# Side-chain replacements in a minibinder against a MORN repeat variant

The target was a MORN repeat variant from Bacteroidota: MIRVNENDPDLEYAGIDAGGGNMYNYKGEPFTGAIVDLYPNGDLRGLAEFRNGYTDGMQADYYANGQVKEQYYTKYNRMYDSYKFWAESGKLLIHVEHDKNGEVISRFIDKEKSI

The starting minibinder had 94 residues: RKGERFFRRQADRILQRLYLLGEFAAARAAGEASFPVKDSDDRPRRLIFDFLGPNEVQASLVPPDSTEPLDPDDPLAAIYSIPALLRRYAPFLR

The predicted pose of the binder on its target:
């Protein structure tokens, strides 16, 4: 899977699909691979996996201290399998699990949740 | 084009979190919600969501002291279909 920096001039924003998800082309073709973005110091800030222009696979963000902030999986821009969101301290704040049909089978939201 | 992709990802993830937390309806009823954020250069900004009507919300990435949404054609503005968002987020509506 190729990794492309979010600032790559060959990435083209292709709009929002019917489900509100961002779509991308790369060198004129629907993108398959990962888009990465970095903090100014070069540390990993975000990773988004794509297939045929849609988010498909792992979607993740990280705090500046390297702690994972948000991690979830998608198919065709739709949330799939699991969603997790952490505080900077490493405390898990949101955890949602889905079955193979996309139905929520468990949900946890800590009282300390924030946006 | 710098920061446009980061902005769109950031806006999408905040809308998704609002929905997962059960806070989307309150934001929609208020007509607007805004949050302090950092842009792609890790500089302070404000992300404004303006509910244009029952079916659309606009995200705008603005300076931290601004209260005004951007023109919809601005590269740091994006309009989302609310019915489309809700279909994508469906696990919380079922």
């Amino acid at each position: 899977m190729i990794r492309v920096n979010e600032n790559d001039p060959d990435l083209e924003y292709a709009g929002i699909d019917a489900g509100g998800g961002n779509m991308y082309n790369y060198k004129g073709e629907p993108f398959t691979g990962a888009i990465v973005d970095l903090y100014p110091n070069g540390d990993l800030r975000g990773l988004a996996e794509f297939r045929n222009g849609y988010t498909d696979g792992m979607q993740a963000d990280y705090y500046a201290n390297g702690q994972v902030k948000e991690q979830y999986y998608t198919k065709y821009n739709r949330m799939y399998d699991s969603y997790k969101f952490w505080a900077e301290s490493g405390k898990l704040l949101i955890h949602v699990e889905h079955d193979k049909n996309g139905e929520v089978i468990s949900r946890f939201i800590d009282k300390e949740k924030s946006i | 084009r710098k920061g446009e992709r980061f902005f769109r990802r950031q806006a999408d993830r905040i809308l998704q979190r609002l929905y997962l937390l059960g806070e989307f309806a309150a934001a929609r009823a208020a007509g607007e919600a805004s949050f302090p954020v950092k842009d792609s250069d890790d500089r302070p900004r404000r992300l404004i969501f303006d509910f244009l009507g029952p079916n659309e919300v606009q995200a705008s990435l603005v300076p931290p002291d601004s209260t005004e949404p951007l023109d919809p054609d601005d590269p740091l503005a994006a309009i989302y279909s609310i019915p489309a968002l809700l279909r994508r987020y469906a696990p919380f509506l079922r």

The site lay mostly across the target's strands, where acidic Asp37, Asp61 and Glu70 sat among aromatic and aliphatic side chains. The binder laid its first helix over this surface, while its third helix met the target's loops around Gly19 and Gly102. All structures and binding effects described here came from computation rather than measurement.

## 1. Gln16Ile and Arg94Glu

With Gln16Ile and Arg94Glu, affinity was predicted to stay put. The binder's Gln16 had rested against target Tyr72 and Met79; isoleucine kept both and added Tyr83. At the binder's tail, Glu94 gave up only a glancing contact with target Asn101. The extra packing brought no evident net benefit, and the start remained the running best.

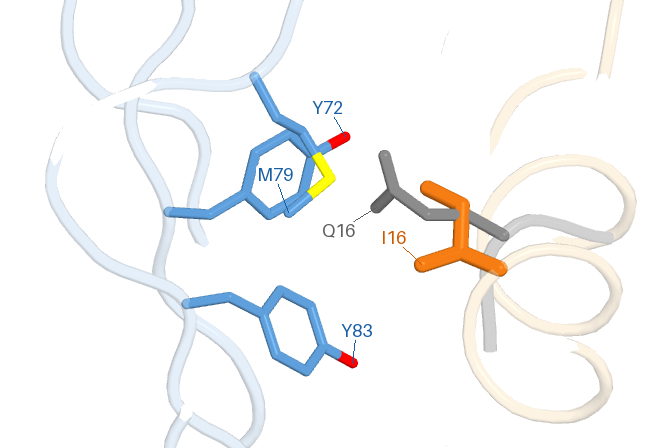
Gln16Ile beside target Tyr72, Met79 and Tyr83, with the old side chain gray, the new one orange and target residues blue. Here and below, any dashes link polar atoms that lie close in one sampled model; the text counts only contacts that most of the models share.

## 2. Gln16Leu

Gln16Leu roughly matched the running best in predicted binding. Like isoleucine, leucine added target Tyr83 to the contacts with Tyr72 and Met79, suggesting that extra hydrophobicity here bought little. Glutamine stayed.

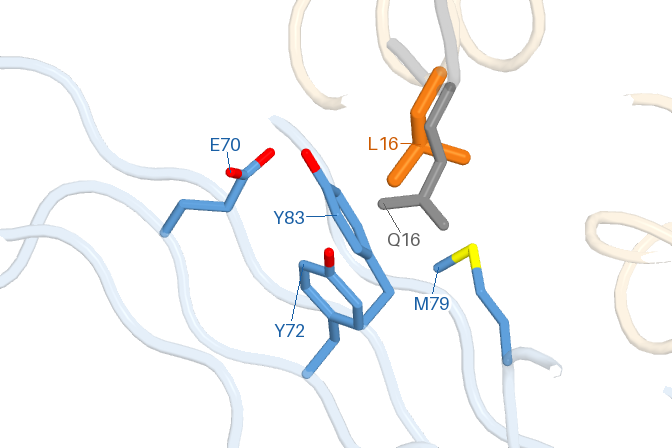
Gln16Leu with target Glu70, Tyr72, Met79 and Tyr83.

## 3. Leu21Phe and Asp41Ala

The Leu21Phe and Asp41Ala mutant looked, as modelled, neither better nor worse than the running best. The new ring in the first helix retained target Ile94, Lys113 and Ile115 but exchanged Ile109 for Phe85, perhaps an even trade. The binder's loop residue 41 only grazed the target in either form. Neither replacement was kept.

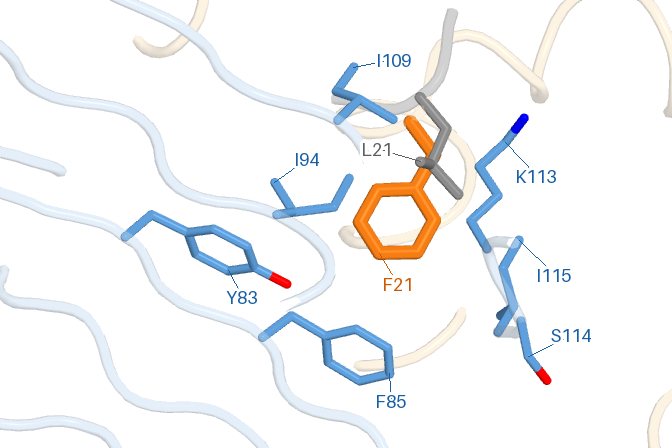
Leu21Phe among target Tyr83, Phe85, Ile94, Ile109, Lys113 and Ile115.

## 4. Arg9Met and Gln16Glu

With Arg9Met and Gln16Glu, predicted affinity sank far below the running best. The binder's Arg9 had formed salt bridges with target Asp37 and Asp61, which methionine could not supply, while Glu16 added negative charge to a helix facing an acidic surface. The mutant could not be placed reliably on the target, so these explanations were inferences, and neither replacement could be blamed alone. Both were dropped.

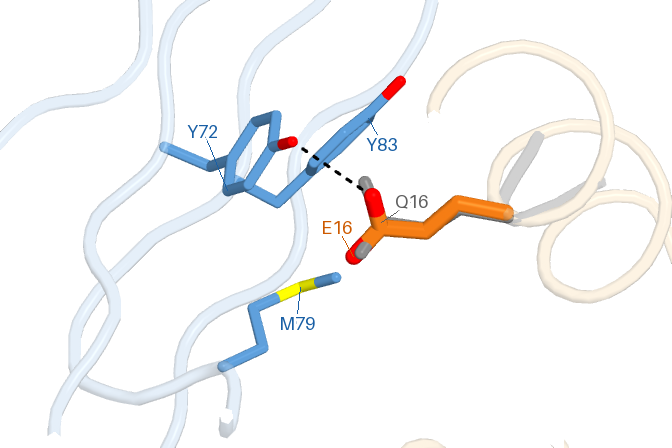
Gln16Glu with target Tyr72, Met79 and Tyr83.

## 5. Arg5Phe and Phe6Ser

Once Arg5Phe and Phe6Ser were made, binding was expected to be better. Near the start of the first helix, Arg5 had hydrogen-bonded to the backbone of target Glu6 and Leu11 and leaned on Tyr24. Phenylalanine settled into a largely hydrophobic target patch of Tyr24, Ile35, Ala48 and Phe50, also touching Glu6 and Asp37.

Next door, the binder's Phe6 had lain against charged target Asp37 and Arg45, whereas serine offered Asp37 a hydrogen bond. Both positions thus seemed better matched to their surroundings, although the salt bridge from binder Asp42 to target Arg45 was lost. The pair was carried forward together as the running best.

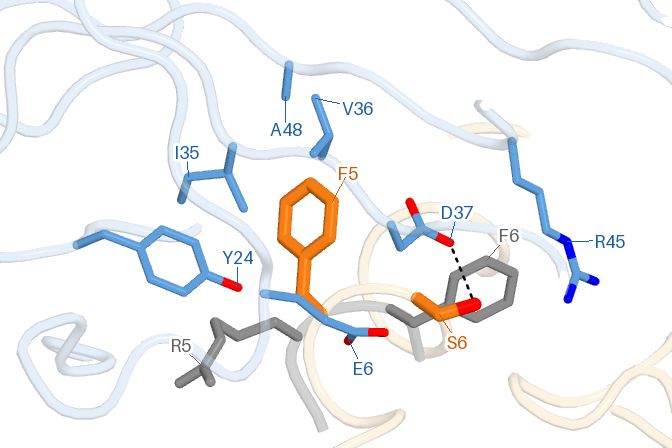
Arg5Phe and Phe6Ser with target Glu6, Tyr24, Ile35, Asp37, Arg45 and Ala48.

## 6. Phe5Met

There was reason to expect that Phe5Met weakened binding. Methionine still touched target Glu6 and Tyr24 but no longer reached Ile35, Asp37, Ala48 or Phe50. A flexible hydrophobic chain apparently could not stand in for the broad ring, so Phe5 stayed.

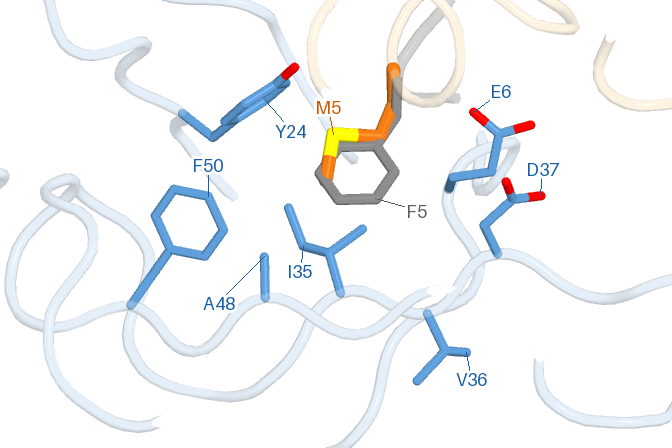
Phe5Met with target Glu6, Tyr24, Ile35, Asp37, Ala48 and Phe50.

## 7. Arg8Phe

With Arg8Phe, affinity was predicted to decrease. Both side chains reached from the first helix to target Tyr13 and Asn22, so their own contacts did not explain the drop. The loss of a nearby hydrogen bond, from binder Asp12 to target Asn22, may have contributed. Arginine was retained.

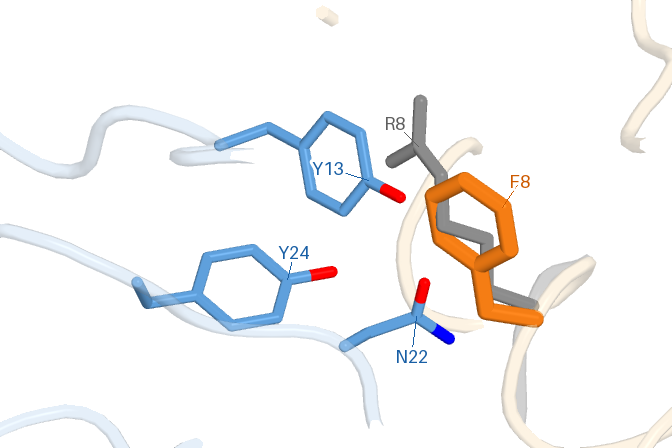
Arg8Phe beside target Tyr13, Asn22 and Tyr24.

## 8. Gln10Trp

Gln10Trp left the running best as the better predicted binder. Glutamine had only brushed target Arg45, and tryptophan lay properly against it. Some contacts appeared elsewhere, but binder Ser6 and Arg9 lost their packing against target Asp37 and Asp61, respectively. The bulky ring may have unsettled the first helix, and it was not kept.

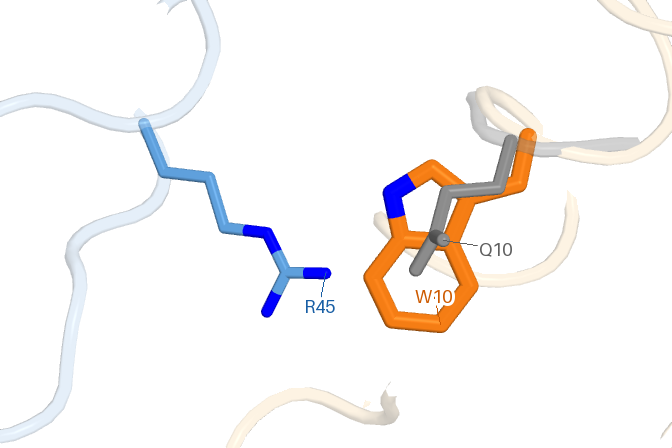
Gln10Trp beside target Arg45.

## 9. Leu20Asn and Phe35Val

The Leu20Asn and Phe35Val mutant looked, as modelled, like a worse binder than the running best. In the first helix, Leu20 had touched target Tyr83 and Ile94, while asparagine kept only Tyr83. In the binder's first strand, valine preserved the contact with target Ile115. A polar amide in hydrophobic surroundings was a plausible cost, but the replacements were not tested separately. Both were discarded.

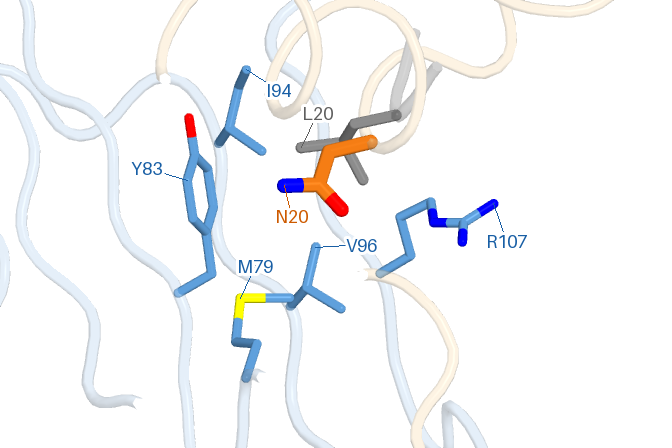
Leu20Asn with target Met79, Tyr83, Ile94, Val96 and Arg107.

## 10. Arg1Phe and Arg8Met

With Arg1Phe and Arg8Met, computed affinity fell below the running best. The binder's terminal Arg1 had hydrogen-bonded to the backbone of target Leu11, whereas phenylalanine found no lasting partner. Binder Met8 held on to target Tyr13 but lost Asn22. Either loss could have mattered, and both arginines stayed.

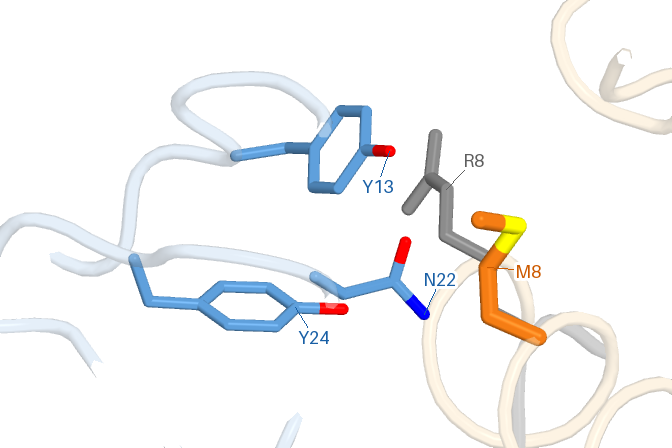
Arg8Met beside target Tyr13, Asn22 and Tyr24.

## 11. Phe92Tyr

When Phe92Tyr was made, binding was predicted to be better. In the third helix, phenylalanine had sat against target Met79, Tyr83 and Val96. Tyrosine lay instead against target His98 and Val104, with a hydrogen bond to His98 and a backbone hydrogen bond involving Arg107. The hydroxyl probably gave the ring a polar anchor while preserving its ability to pack. This mutant became the running best.

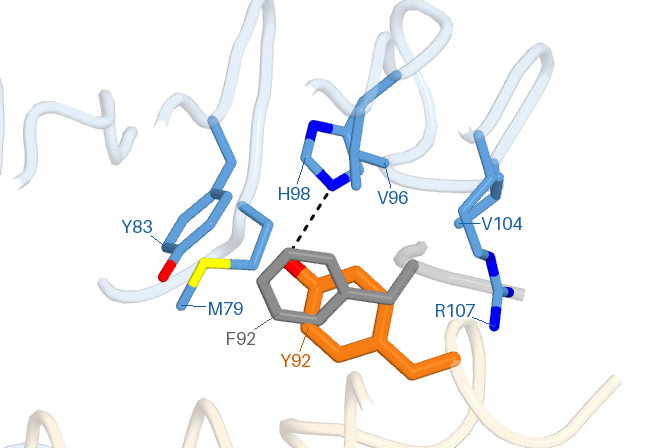
Phe92Tyr among target Met79, Tyr83, Val96, His98, Val104 and Arg107.

## 12. Phe5His

Phe5His was expected to make binding weaker. Histidine kept most of the ring's contacts and even hydrogen-bonded to target Tyr24, but lost Ala48. The new bond apparently did not repay placing a smaller, more polar ring in this hydrophobic patch. Phenylalanine remained.

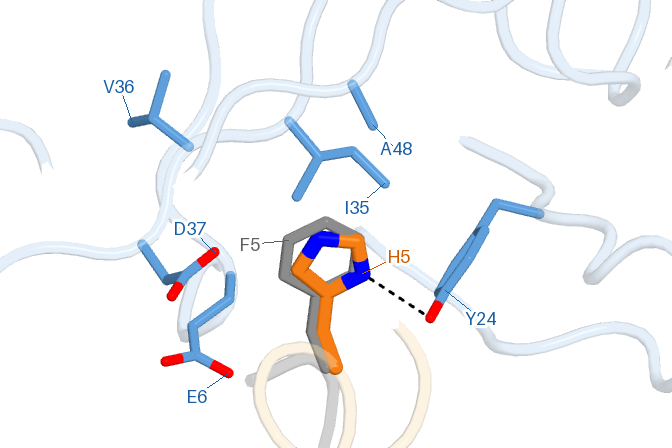
Phe5His with target Glu6, Tyr24, Ile35, Val36, Asp37 and Ala48.

## 13. Asp42Thr and Tyr92Glu

With Asp42Thr and Tyr92Glu, predicted affinity decreased. In the binder's second strand, threonine added target Tyr39 to an existing contact with Pro40. Binder Glu92, however, surrendered target His98, Val104 and Arg107 and merely skimmed Glu103, another acid. Losing the tyrosine seemed the likelier cause, though the pair left that unproven. Neither was adopted.

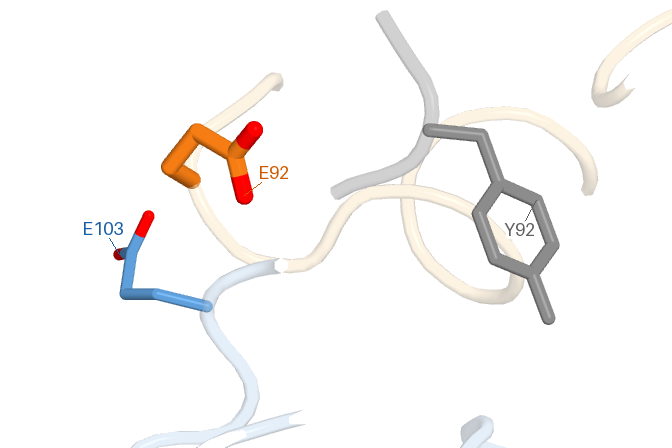
Tyr92Glu near target Glu103, with the old binder laid onto the new pose.

## 14. Tyr19Phe

Tyr19Phe about equalled the running best in computed binding. Although it belonged to the first helix, position 19 made no consistent target contact with either ring, which probably made the hydroxyl dispensable. Tyrosine was left in place.

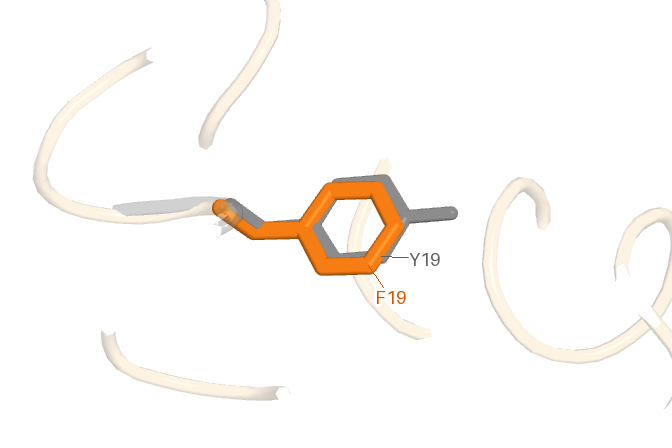
Tyr19Phe, with no target residue close enough to be drawn.

## 15. Ser81Pro

The Ser81Pro mutant looked, as modelled, like a better binder than the running best. Serine, in the binder's fourth strand, had made no stable target contact, whereas proline rested on target Ile16. The neighboring binder Tyr80 also engaged that isoleucine and hydrogen-bonded to target Asn22. Proline may have both supplied a nonpolar surface and restrained the backbone in a useful shape. It was carried forward.

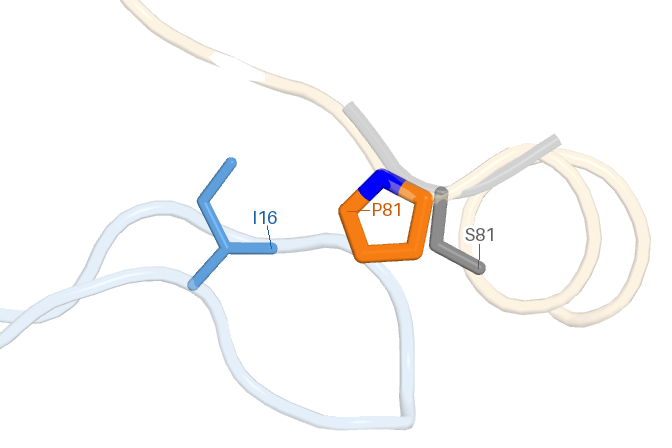
Ser81Pro beside target Ile16.

## 16. Phe5Leu

With Phe5Leu, predicted affinity dropped below the running best. Leucine retained target Glu6, Tyr24 and Ile35 but fell short of Val36, Asp37 and Ala48. Like methionine and histidine, it seemed to cover too little of the patch, and it was not kept.

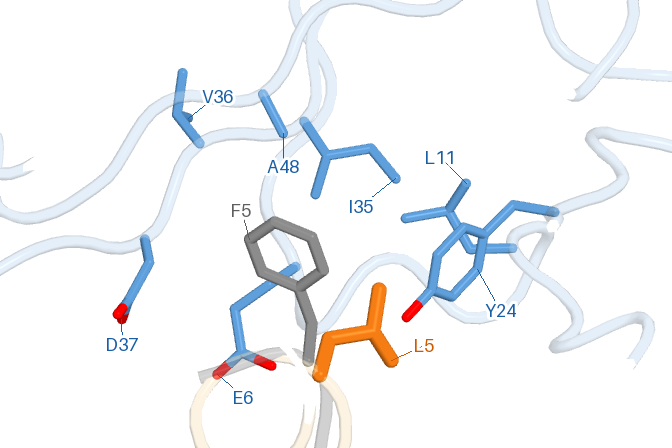
Phe5Leu with target Glu6, Leu11, Tyr24, Ile35, Val36, Asp37 and Ala48.

## The final design

The overall best was mutant 15, which carried Arg5Phe, Phe6Ser, Ser81Pro and Phe92Tyr and was predicted to bind far better than the start.

Its sequence was: RKGEFSFRRQADRILQRLYLLGEFAAARAAGEASFPVKDSDDRPRRLIFDFLGPNEVQASLVPPDSTEPLDPDDPLAAIYPIPALLRRYAPYLR

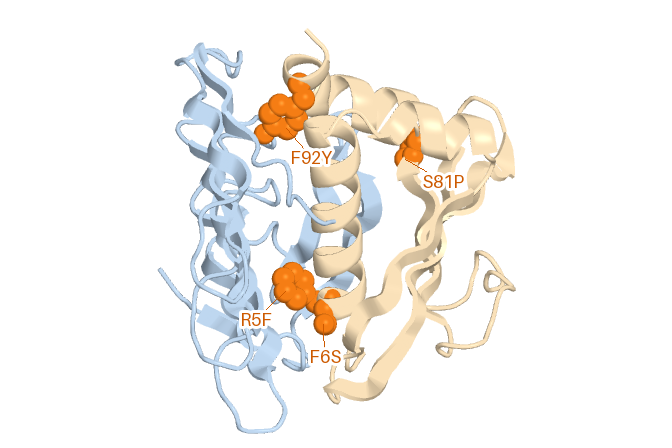
The whole final complex, with the target pale blue, the binder pale orange and side chains that differ from the start as orange spheres.

## What this target wanted

The predictions favored a first helix that met acids with positive charge and nonpolar patches with hydrophobic side chains. Binder Arg9 bridged target Asp37 and Asp61, binder Arg13 paired with target Asp61, and binder Arg17 with target Glu70, although none was replaced alone. Phenylalanine was the best residue tried at binder position 5, spanning target Tyr24, Ile35 and Ala48, with the small, polar binder Ser6 beside it. Farther along, binder Leu20 and Leu21 together covered target Tyr83, Ile94, Val96, Ile109 and Ile115. Beyond that helix, the predictions favored proline at 81 against target Ile16, and a hydrogen-bonding tyrosine ring at 92 against target His98.

They disfavored smaller or more polar substitutes for binder Phe5, phenylalanine in place of Arg8, and tryptophan at 10. Paired replacements also cautioned, less directly, against removing binder Arg9, making position 20 polar, or putting an acid at 16 or 92. Aliphatic side chains at 16 and removal of the hydroxyl at 19 offered no predicted gain.